# Fitting a nanobody to a bacterial monooxygenase

The nanobody covers a helical stretch of its target, together with a neighbouring loop and strand. The helices present a mix of charged and hydrophobic side chains, while the strand offers backbone groups for hydrogen bonding. The target is an antibiotic biosynthesis monooxygenase from a Sphingobacteriaceae bacterium, possibly one domain of it.

Target sequence: MLNVIAKVTAKTDQIEAVKAGLLTVIEPTRREEGCISYELHQDIKDKNIFFFYENWDSLHHLEEHRLKPHMVELGHQIKDLLEHHMEVNLMDKL

Starting nanobody: QVQLQESGGGLVQAGGSLRLSCAASGTIFILIAGGWYRQAPGKEREFVATILSDGSTKYADSVKGRFTISRDNAKNTVYLQMNSLKPEDTAVYYCAVFVLLLGRSRTYQDYWGQGTQVTVSS

In silico complex, binder last:
């Protein structure tokens, strides 16, 4: 099991546009092979910060996920709406 | 940051061949995986091919046997060799890559190309 945290930091005037885009990939991602869980959270205070909490069967499945059409389309929609690139950390559960 | 340079598109007659290239450059990184997608006028963007970190590949059924995805890790480049082209292959072709950035902290990141036009005339 591969654990992933992805942090998305929207420009402060683009919060709703980024949020809307991020929501579109939740159900398609949950239907992907090897997706164990895929959850989107928003920071309580800094509303421009979002986190994906993800679990995948393997790194192979994550690699396919990052290149799926819905993820590529999301990237095109939001690339100019973020303060900086999405930050992704791959982790082992201790 | 990583930047993608797509090349190799153009106009070709049916039955012909083209080779698309997607060269990634920028800060120090490792190319993890790459892929190609396409979008024809009036249609949704569709998957064409992927190549993963272990060299494994996957293809859309419509291109199997005609297209070959490959990578050159020394050049950080992903290729799509397109043979036996058909008018139905006419589309804008998009490259996408998944990389590991090697800065003060290591982080995984996606990058997407702006697309290159492929036109197959009958």
């Amino acid at each position: 099991m591969l654990n992933v945290i992805a942090k998305v930091t929207a420009k402060t005037d683009q919060i709703e546009a980024v949020k809307a885009g991020l929501l579109t990939v939740i159900e398609p991602t949950r239907r992907e092979e090897g997706c164990i869980s895929y959850e989107l959270h928003q920071d309580i205070k800094d509303k421009n910060i979002f986190f994906f909490y993800e679990n995948w069967d393997s790194l192979h499945h994550l690699e396919e996920h990052r290149l799926k059409p819905h993820m590529v389309e999301l990237g095109h929609q939001i690339k100019d709406l973020l303060e900086h690139h999405m930050e992704v950390n791959l982790m082992d559960k201790l | 940051q990583v930047q993608l340079q797509e090349s190799g598109g153009g106009l070709v007659q049916a039955g012909g061949s083209l080779r698309l290239s997607c060269a990634a450059s920028g800060t120090i990184f490792i190319l993890i995986a790459g892929g190609w997608y396409r979008q024809a006028p009036g249609k949704e963007r569709e998957f064409v091919a992927t190549i993963l970190s272990d060299g494994s590949t996957k293809y859309a059924d419509s291109v199997k046997g005609r297209f070959t995805i490959s990578r050159d890790n020394a050049k950080n480049t992903v290729y799509l060799q397109m043979n036996s082209l058909k008018p139905e292959d006419t589309a804008v072709y998009y490259c996408a890559v998944f990389v590991l950035l090697l800065g003060r902290s290591r982080t995984y990141q996606d990058y997407w190309g702006q697309g290159t036009q492929v036109t197959v005339s009958s």

Structures and binding effects here are inferred by computation, not observed in experiments. Numbering is sequential along each chain and follows no antibody scheme.

The binder's CDR1 and CDR2 loops gather around target E63, its framework rests on the region from L67 to H76, and CDR3 reaches from R66 to the strand at V88. Each mutant is compared with the parent sequence, meaning the best design so far.

## CDR3 beside the target's strand and loop

The first mutant combines F29L in CDR1 with Y108F in CDR3, and it scores above the starting design. Position 29 has no lasting contact with the target before or after. Position 108 sheds a hydroxyl but keeps its backbone hydrogen bond with target V88 and its packing against V88 and L90. Elsewhere, binder D54 gains a hydrogen bond to target H60, and binder Y37 stops packing against target L67, K68 and P69. Neither mutation can be credited alone, and both are carried forward.

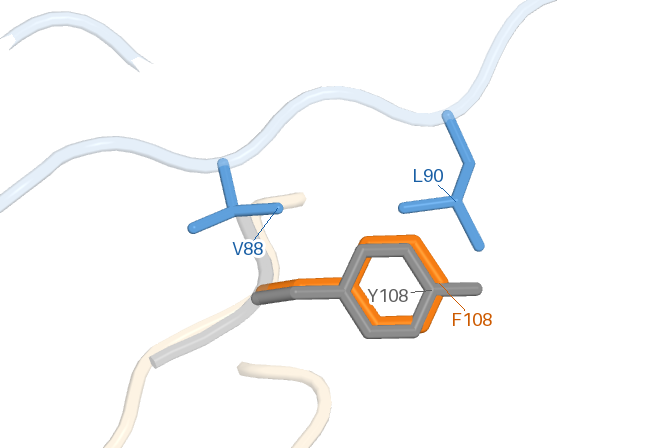
Y108F beside target V88 and L90, with the old side chain in gray, the new one in orange and target residues in blue. In every panel, a dashed line is a polar contact in that particular model; a bond that most other predictions lack is treated as absent in the text.

L101R, in CDR3, is predicted to boost binding and joins the parent sequence. Neither the leucine nor the arginine touches the target consistently, so the contacts do not explain the gain.

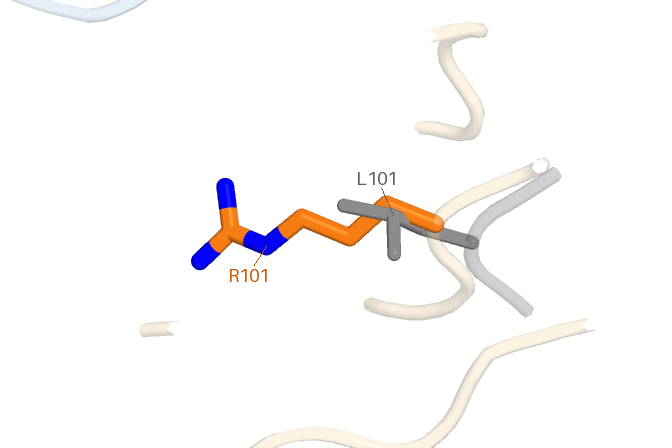
L101R, with no target residue near enough to be drawn.

Further along CDR3, Y111L ranks higher and is kept. The tyrosine lies against target H85, whereas the smaller leucine only grazes it, and binder Y94 gains packing against target H76. Removing the ring may let the nearby framework settle more comfortably.

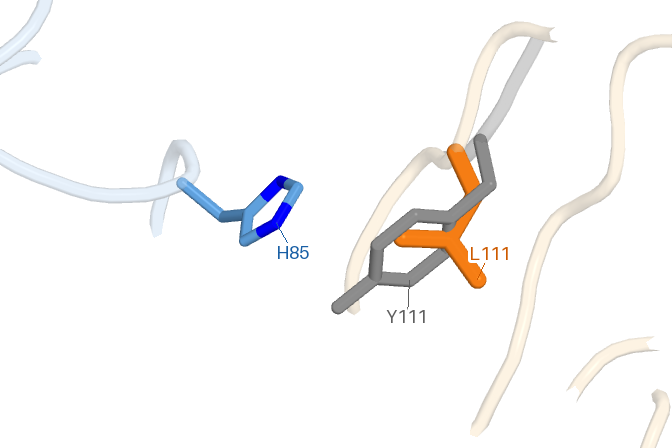
Y111L next to target H85.

## CDR1 and CDR2 on the helix around E63

A33G, in CDR1, scores far below the parent sequence and is discarded. The alanine methyl group rests on target E63, while glycine loses that contact and merely brushes target L67. Glycine also makes a backbone more flexible, so the cost may come from both lost packing and a looser loop.

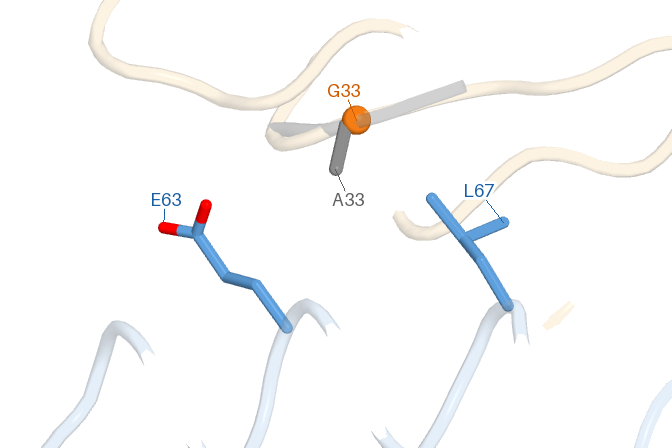
A33G with target E63 and L67.

In CDR2, L52K is predicted to diminish binding. Like leucine, lysine lies against target H60, E63 and E64, and it adds a hydrogen bond to H60 and a salt bridge with E64. Binder F98 and Q114 gain contacts with target V88 and K79, while binder D54 and W112 lose theirs with H60 and V72. The new polar bonds may not repay the cost of partly removing a charge from water. Leucine stays.

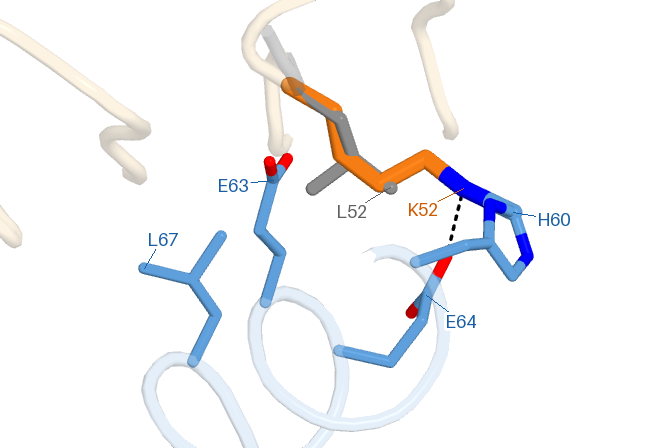
L52K among target H60, E63, E64 and L67.

Back in CDR1, A33W ranks far lower than the parent sequence. Alanine fits against target E63, but the tryptophan mutant cannot be placed reliably, so its contacts are unknown. Together with the glycine result, this suggests a space suited to a methyl group, and alanine is retained.

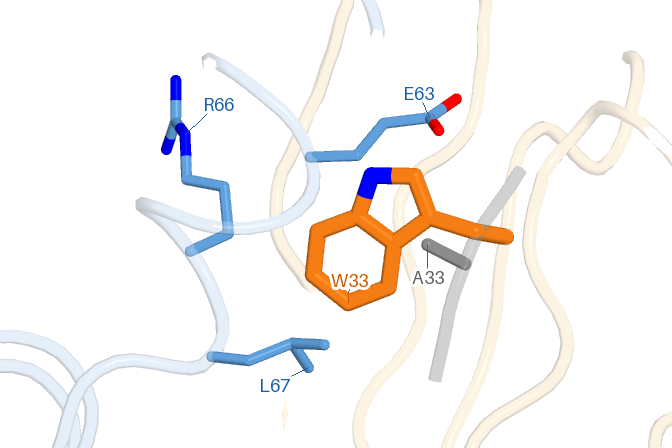
A33W near target E63, R66 and L67.

G35D, also in CDR1, is predicted to diminish binding sharply and is dropped. The glycine is just within reach of target L67, and the aspartate mutant gives no trustworthy bound structure. A plausible reason is that a carboxylate finds neither room nor a polar partner beside that leucine.

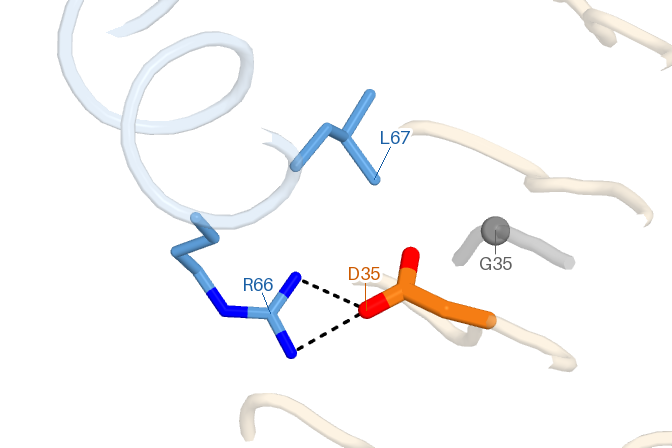
G35D with target R66 and L67.

## CDR3 along H85 to L90

L111Q scores below the parent sequence, so leucine remains. Its light touch on target H85 disappears with glutamine, as does the packing of binder Y94 against target H76. Of the three residues tried here, only leucine comes with that framework contact, which suggests that a medium-sized hydrophobic side chain helps indirectly.

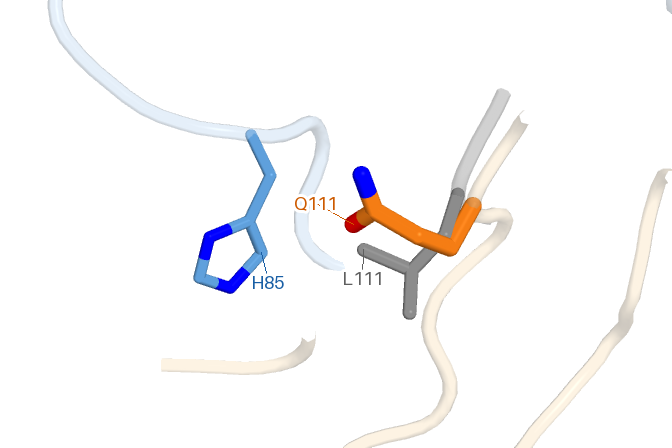
L111Q beside target H85.

With F108V, the design ranks far lower, and the mutation is rejected. Valine still pairs its backbone with target V88 and still touches V88 and L90, so no lost partner accounts for the drop. A short, branched side chain probably covers this hydrophobic patch less fully than an aromatic ring.

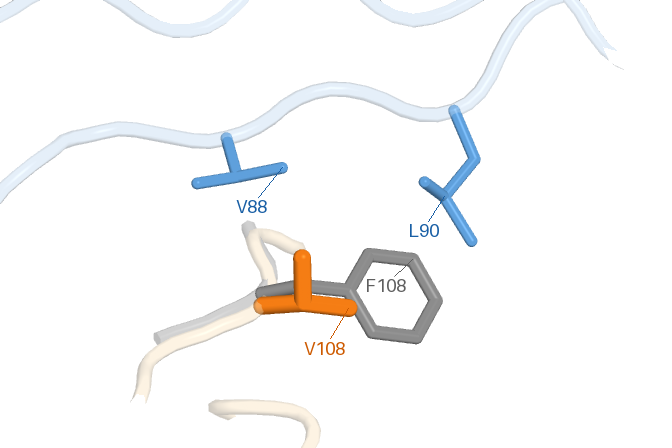
F108V against target V88 and L90.

Next door, Q109T is predicted to boost binding and enters the parent sequence. Both residues lie against target H85, but threonine trades glutamine's hydrogen bond to H85 for one to the backbone of target M86. Binder L111 now packs against H85 too, and binder K58 moves away from the like charge of target K68, although binder W112 loses target V72. Threonine favors an extended backbone, which may suit a segment running alongside a strand.

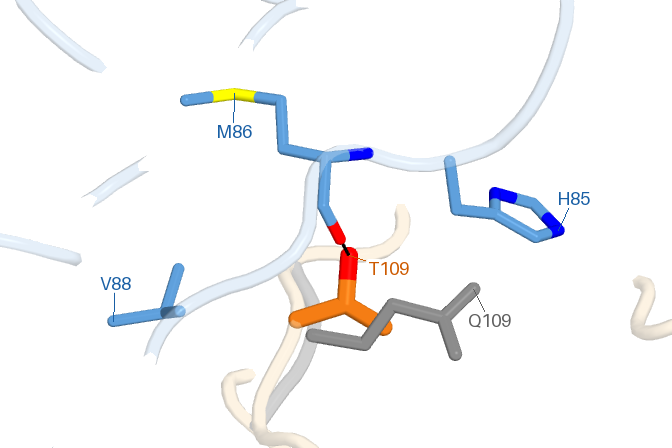
Q109T with target H85, M86 and V88.

## Around R66, L67 and their neighbours

Pairing G34F in CDR1 with S53N in CDR2 gives a mutant that scores far below the parent sequence. Beforehand, G34 skims target L67, and S53 hydrogen bonds to target E63 through both backbone and side chain. Afterwards, the binder has no dependable placement. Crowding at position 34 or disturbed bonds to E63 could be responsible, but the effects cannot be separated. Neither mutation is kept.

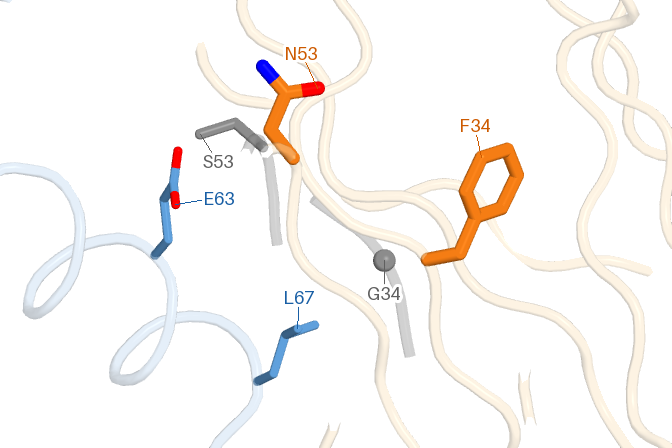
G34F and S53N with target E63 and L67.

D110E, in CDR3, ranks lower and is set aside. Glutamate preserves the salt bridge with target R66, but binder F98 loses its packing against target L62. The extra methylene group may force a local shift, suggesting that reach matters here as well as charge.

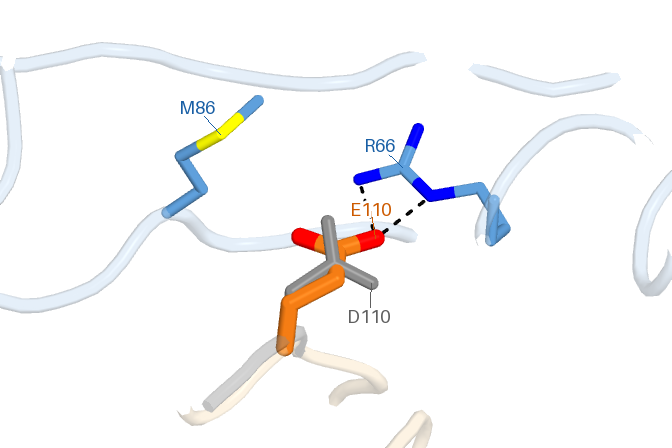
D110E near target R66 and M86.

At the same position, D110F is predicted to diminish binding greatly. Phenylalanine gives up the salt bridge with target R66 and leans on target V72 instead. Binder W112 gains contact with target H76, while binder F98 again loses L62. The added hydrophobic contact apparently cannot replace the charge pair, and aspartate stays.

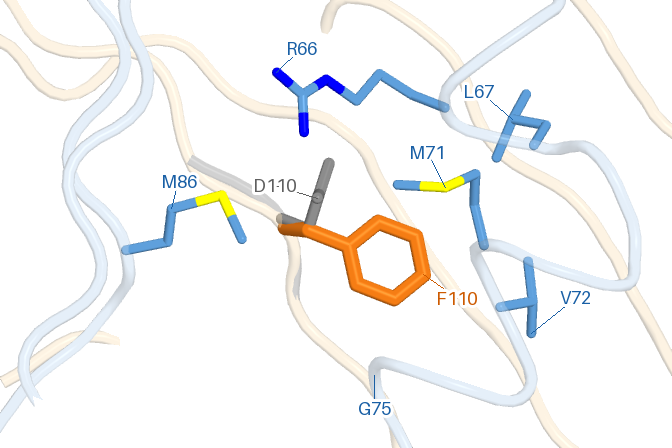
D110F among target R66, L67, M71, V72, G75 and M86.

A mutant carrying G34F and F108P ranks far lower and is not carried forward. F34, like glycine, only skims target L67. P108 loses the backbone hydrogen bond with target V88 and the packing against V88 and L90, leaving a faint touch on M86. Binder T109 and L111 stop packing against target H85, though binder F98 and W112 gain contacts on the helices. Proline has no backbone NH to donate, which could disrupt strand pairing, but G34F may share the blame.

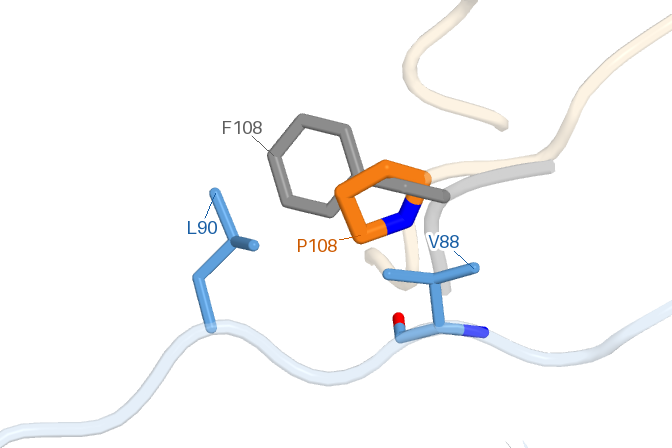
F108P beside target V88 and L90.

G34A scores about level with the parent sequence, which keeps its glycine. Alanine makes the same marginal contact with target L67. Meanwhile, binder R101 gains a hydrogen bond and packing with target H85, and binder L111 loses its packing there. A methyl group seems tolerated at position 34, without clear benefit.

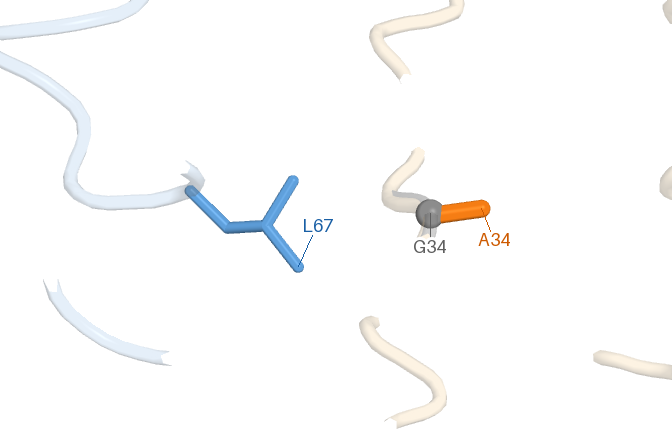
G34A next to target L67.

## The helix near H60 and L62

D54R reverses a charge in CDR2 and leaves predicted binding about unchanged. In the parent sequence, the aspartate only just reaches target H60, and arginine finds no stable partner. The position appears too peripheral for its charge to matter much, and D54 is retained.

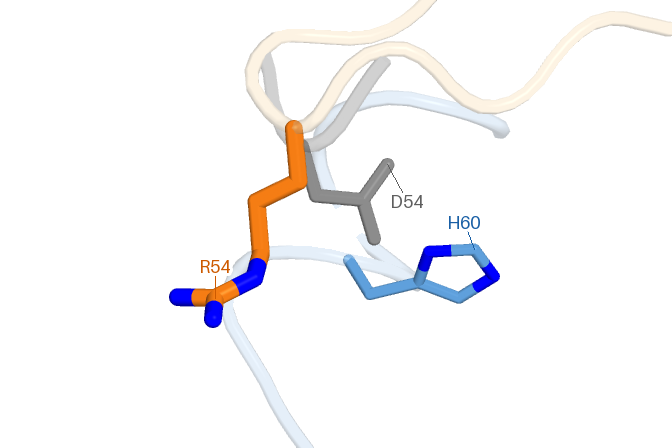
D54R near target H60.

F98G, in CDR3, scores far below the parent sequence and is discarded. The phenylalanine ring lies against target L62 and R66, and without it no convincing bound arrangement emerges. Removing so large a side chain probably leaves a gap in the interface and may also loosen the base of the loop.

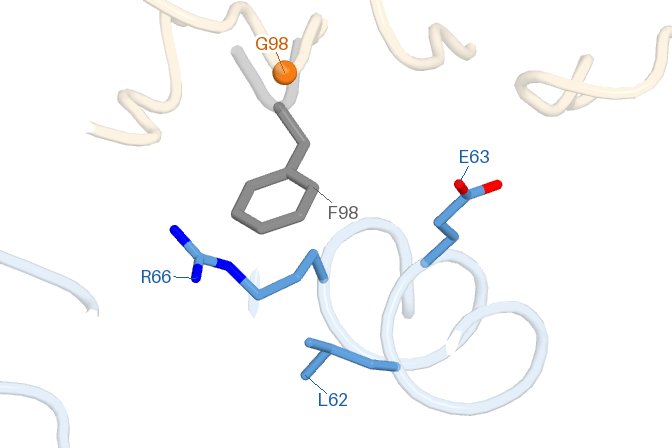
F98G with target L62, E63 and R66.

## CDR3 at H85 and V88

R101L and T109Q together restore two starting residues, and the mutant ranks lower. Leucine loses arginine's slight contact with target H85. Glutamine still rests on H85 but lacks threonine's hydrogen bond to the target M86 backbone. Binder T107 gains a hydrogen bond to the backbone of target V88, while binder K58 again approaches the positive charge of target K68. The result agrees with the earlier single mutants, so R101 and T109 stay.

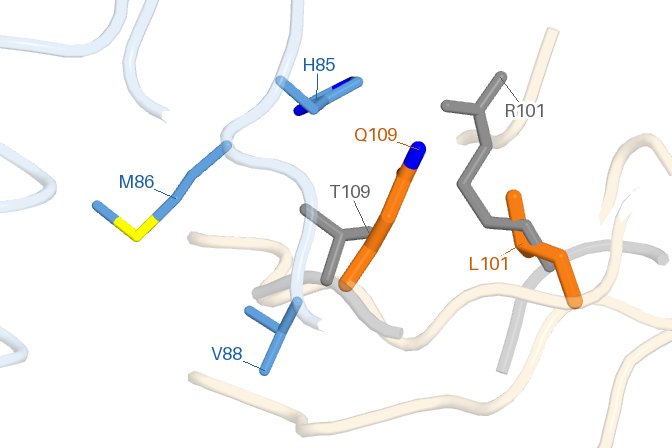
R101L and T109Q with target H85, M86 and V88.

F108Y ranks about the same as the parent sequence, and phenylalanine is kept. Both rings cover target V88 and L90, and both residues pair their backbones with V88. The hydroxyl therefore seems unimportant. This hints that F29L contributed to the first mutant's gain, although it is never tested alone and the surrounding sequence has since changed.

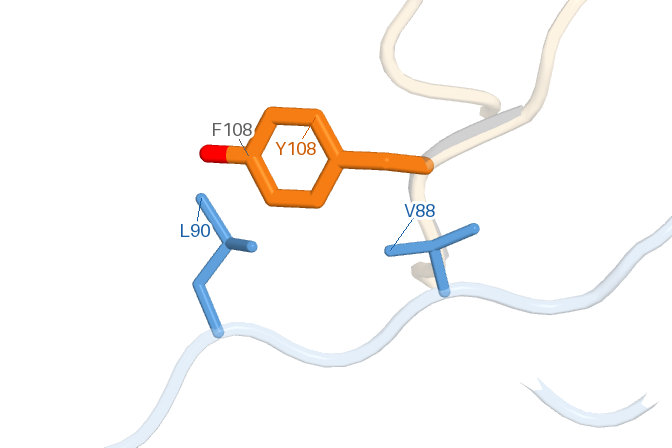
F108Y against target V88 and L90.

## The interface as a whole

The best design carries F29L, L101R, Y108F, Q109T and Y111L. It scores far above the starting nanobody, and its interface is predicted with confidence.

Final sequence: QVQLQESGGGLVQAGGSLRLSCAASGTILILIAGGWYRQAPGKEREFVATILSDGSTKYADSVKGRFTISRDNAKNTVYLQMNSLKPEDTAVYYCAVFVLRLGRSRTFTDLWGQGTQVTVSS

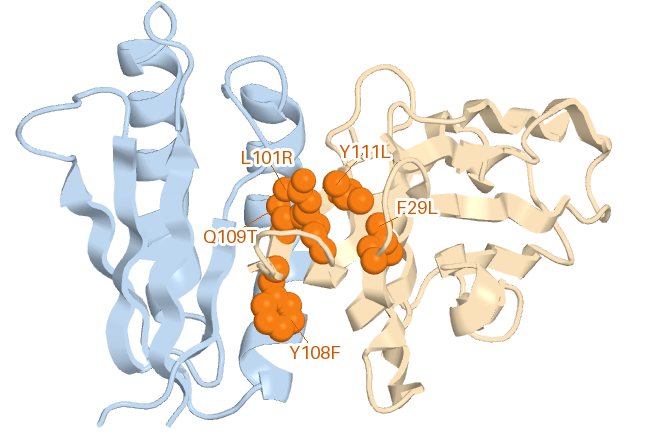
The whole final complex, with the target in pale blue, the binder in pale orange and the side chains that differ from the start as orange spheres.

Along the target's strand and loop, the predictions favor an aromatic residue at binder position 108, either phenylalanine or tyrosine, with its backbone paired to target V88. They prefer threonine at 109 and leucine at 111, both beside target H85. At target R66, they favor the short acidic side chain of D110 and the ring of F98. Arginine is preferred to leucine at 101, for reasons the contacts leave unclear.

Around target E63, the favored binder has alanine at 33, glycine or alanine at 34, glycine at 35 and leucine at 52, with S53 supplying hydrogen bonds. The modelled interface also includes salt bridges from binder K58 and R45 to target E64 and E73, and packing by framework Y37 and W112, though no mutant tests these residues.

The predictions argue against putting bulk or charge into the small CDR1 positions, cutting A33 or F98 back to glycine, removing the ring at 108, and lengthening or neutralizing D110. They also give no automatic reward for a new salt bridge, as lysine at 52 shows. On this surface, they favor side chains whose size fits as well as their chemistry.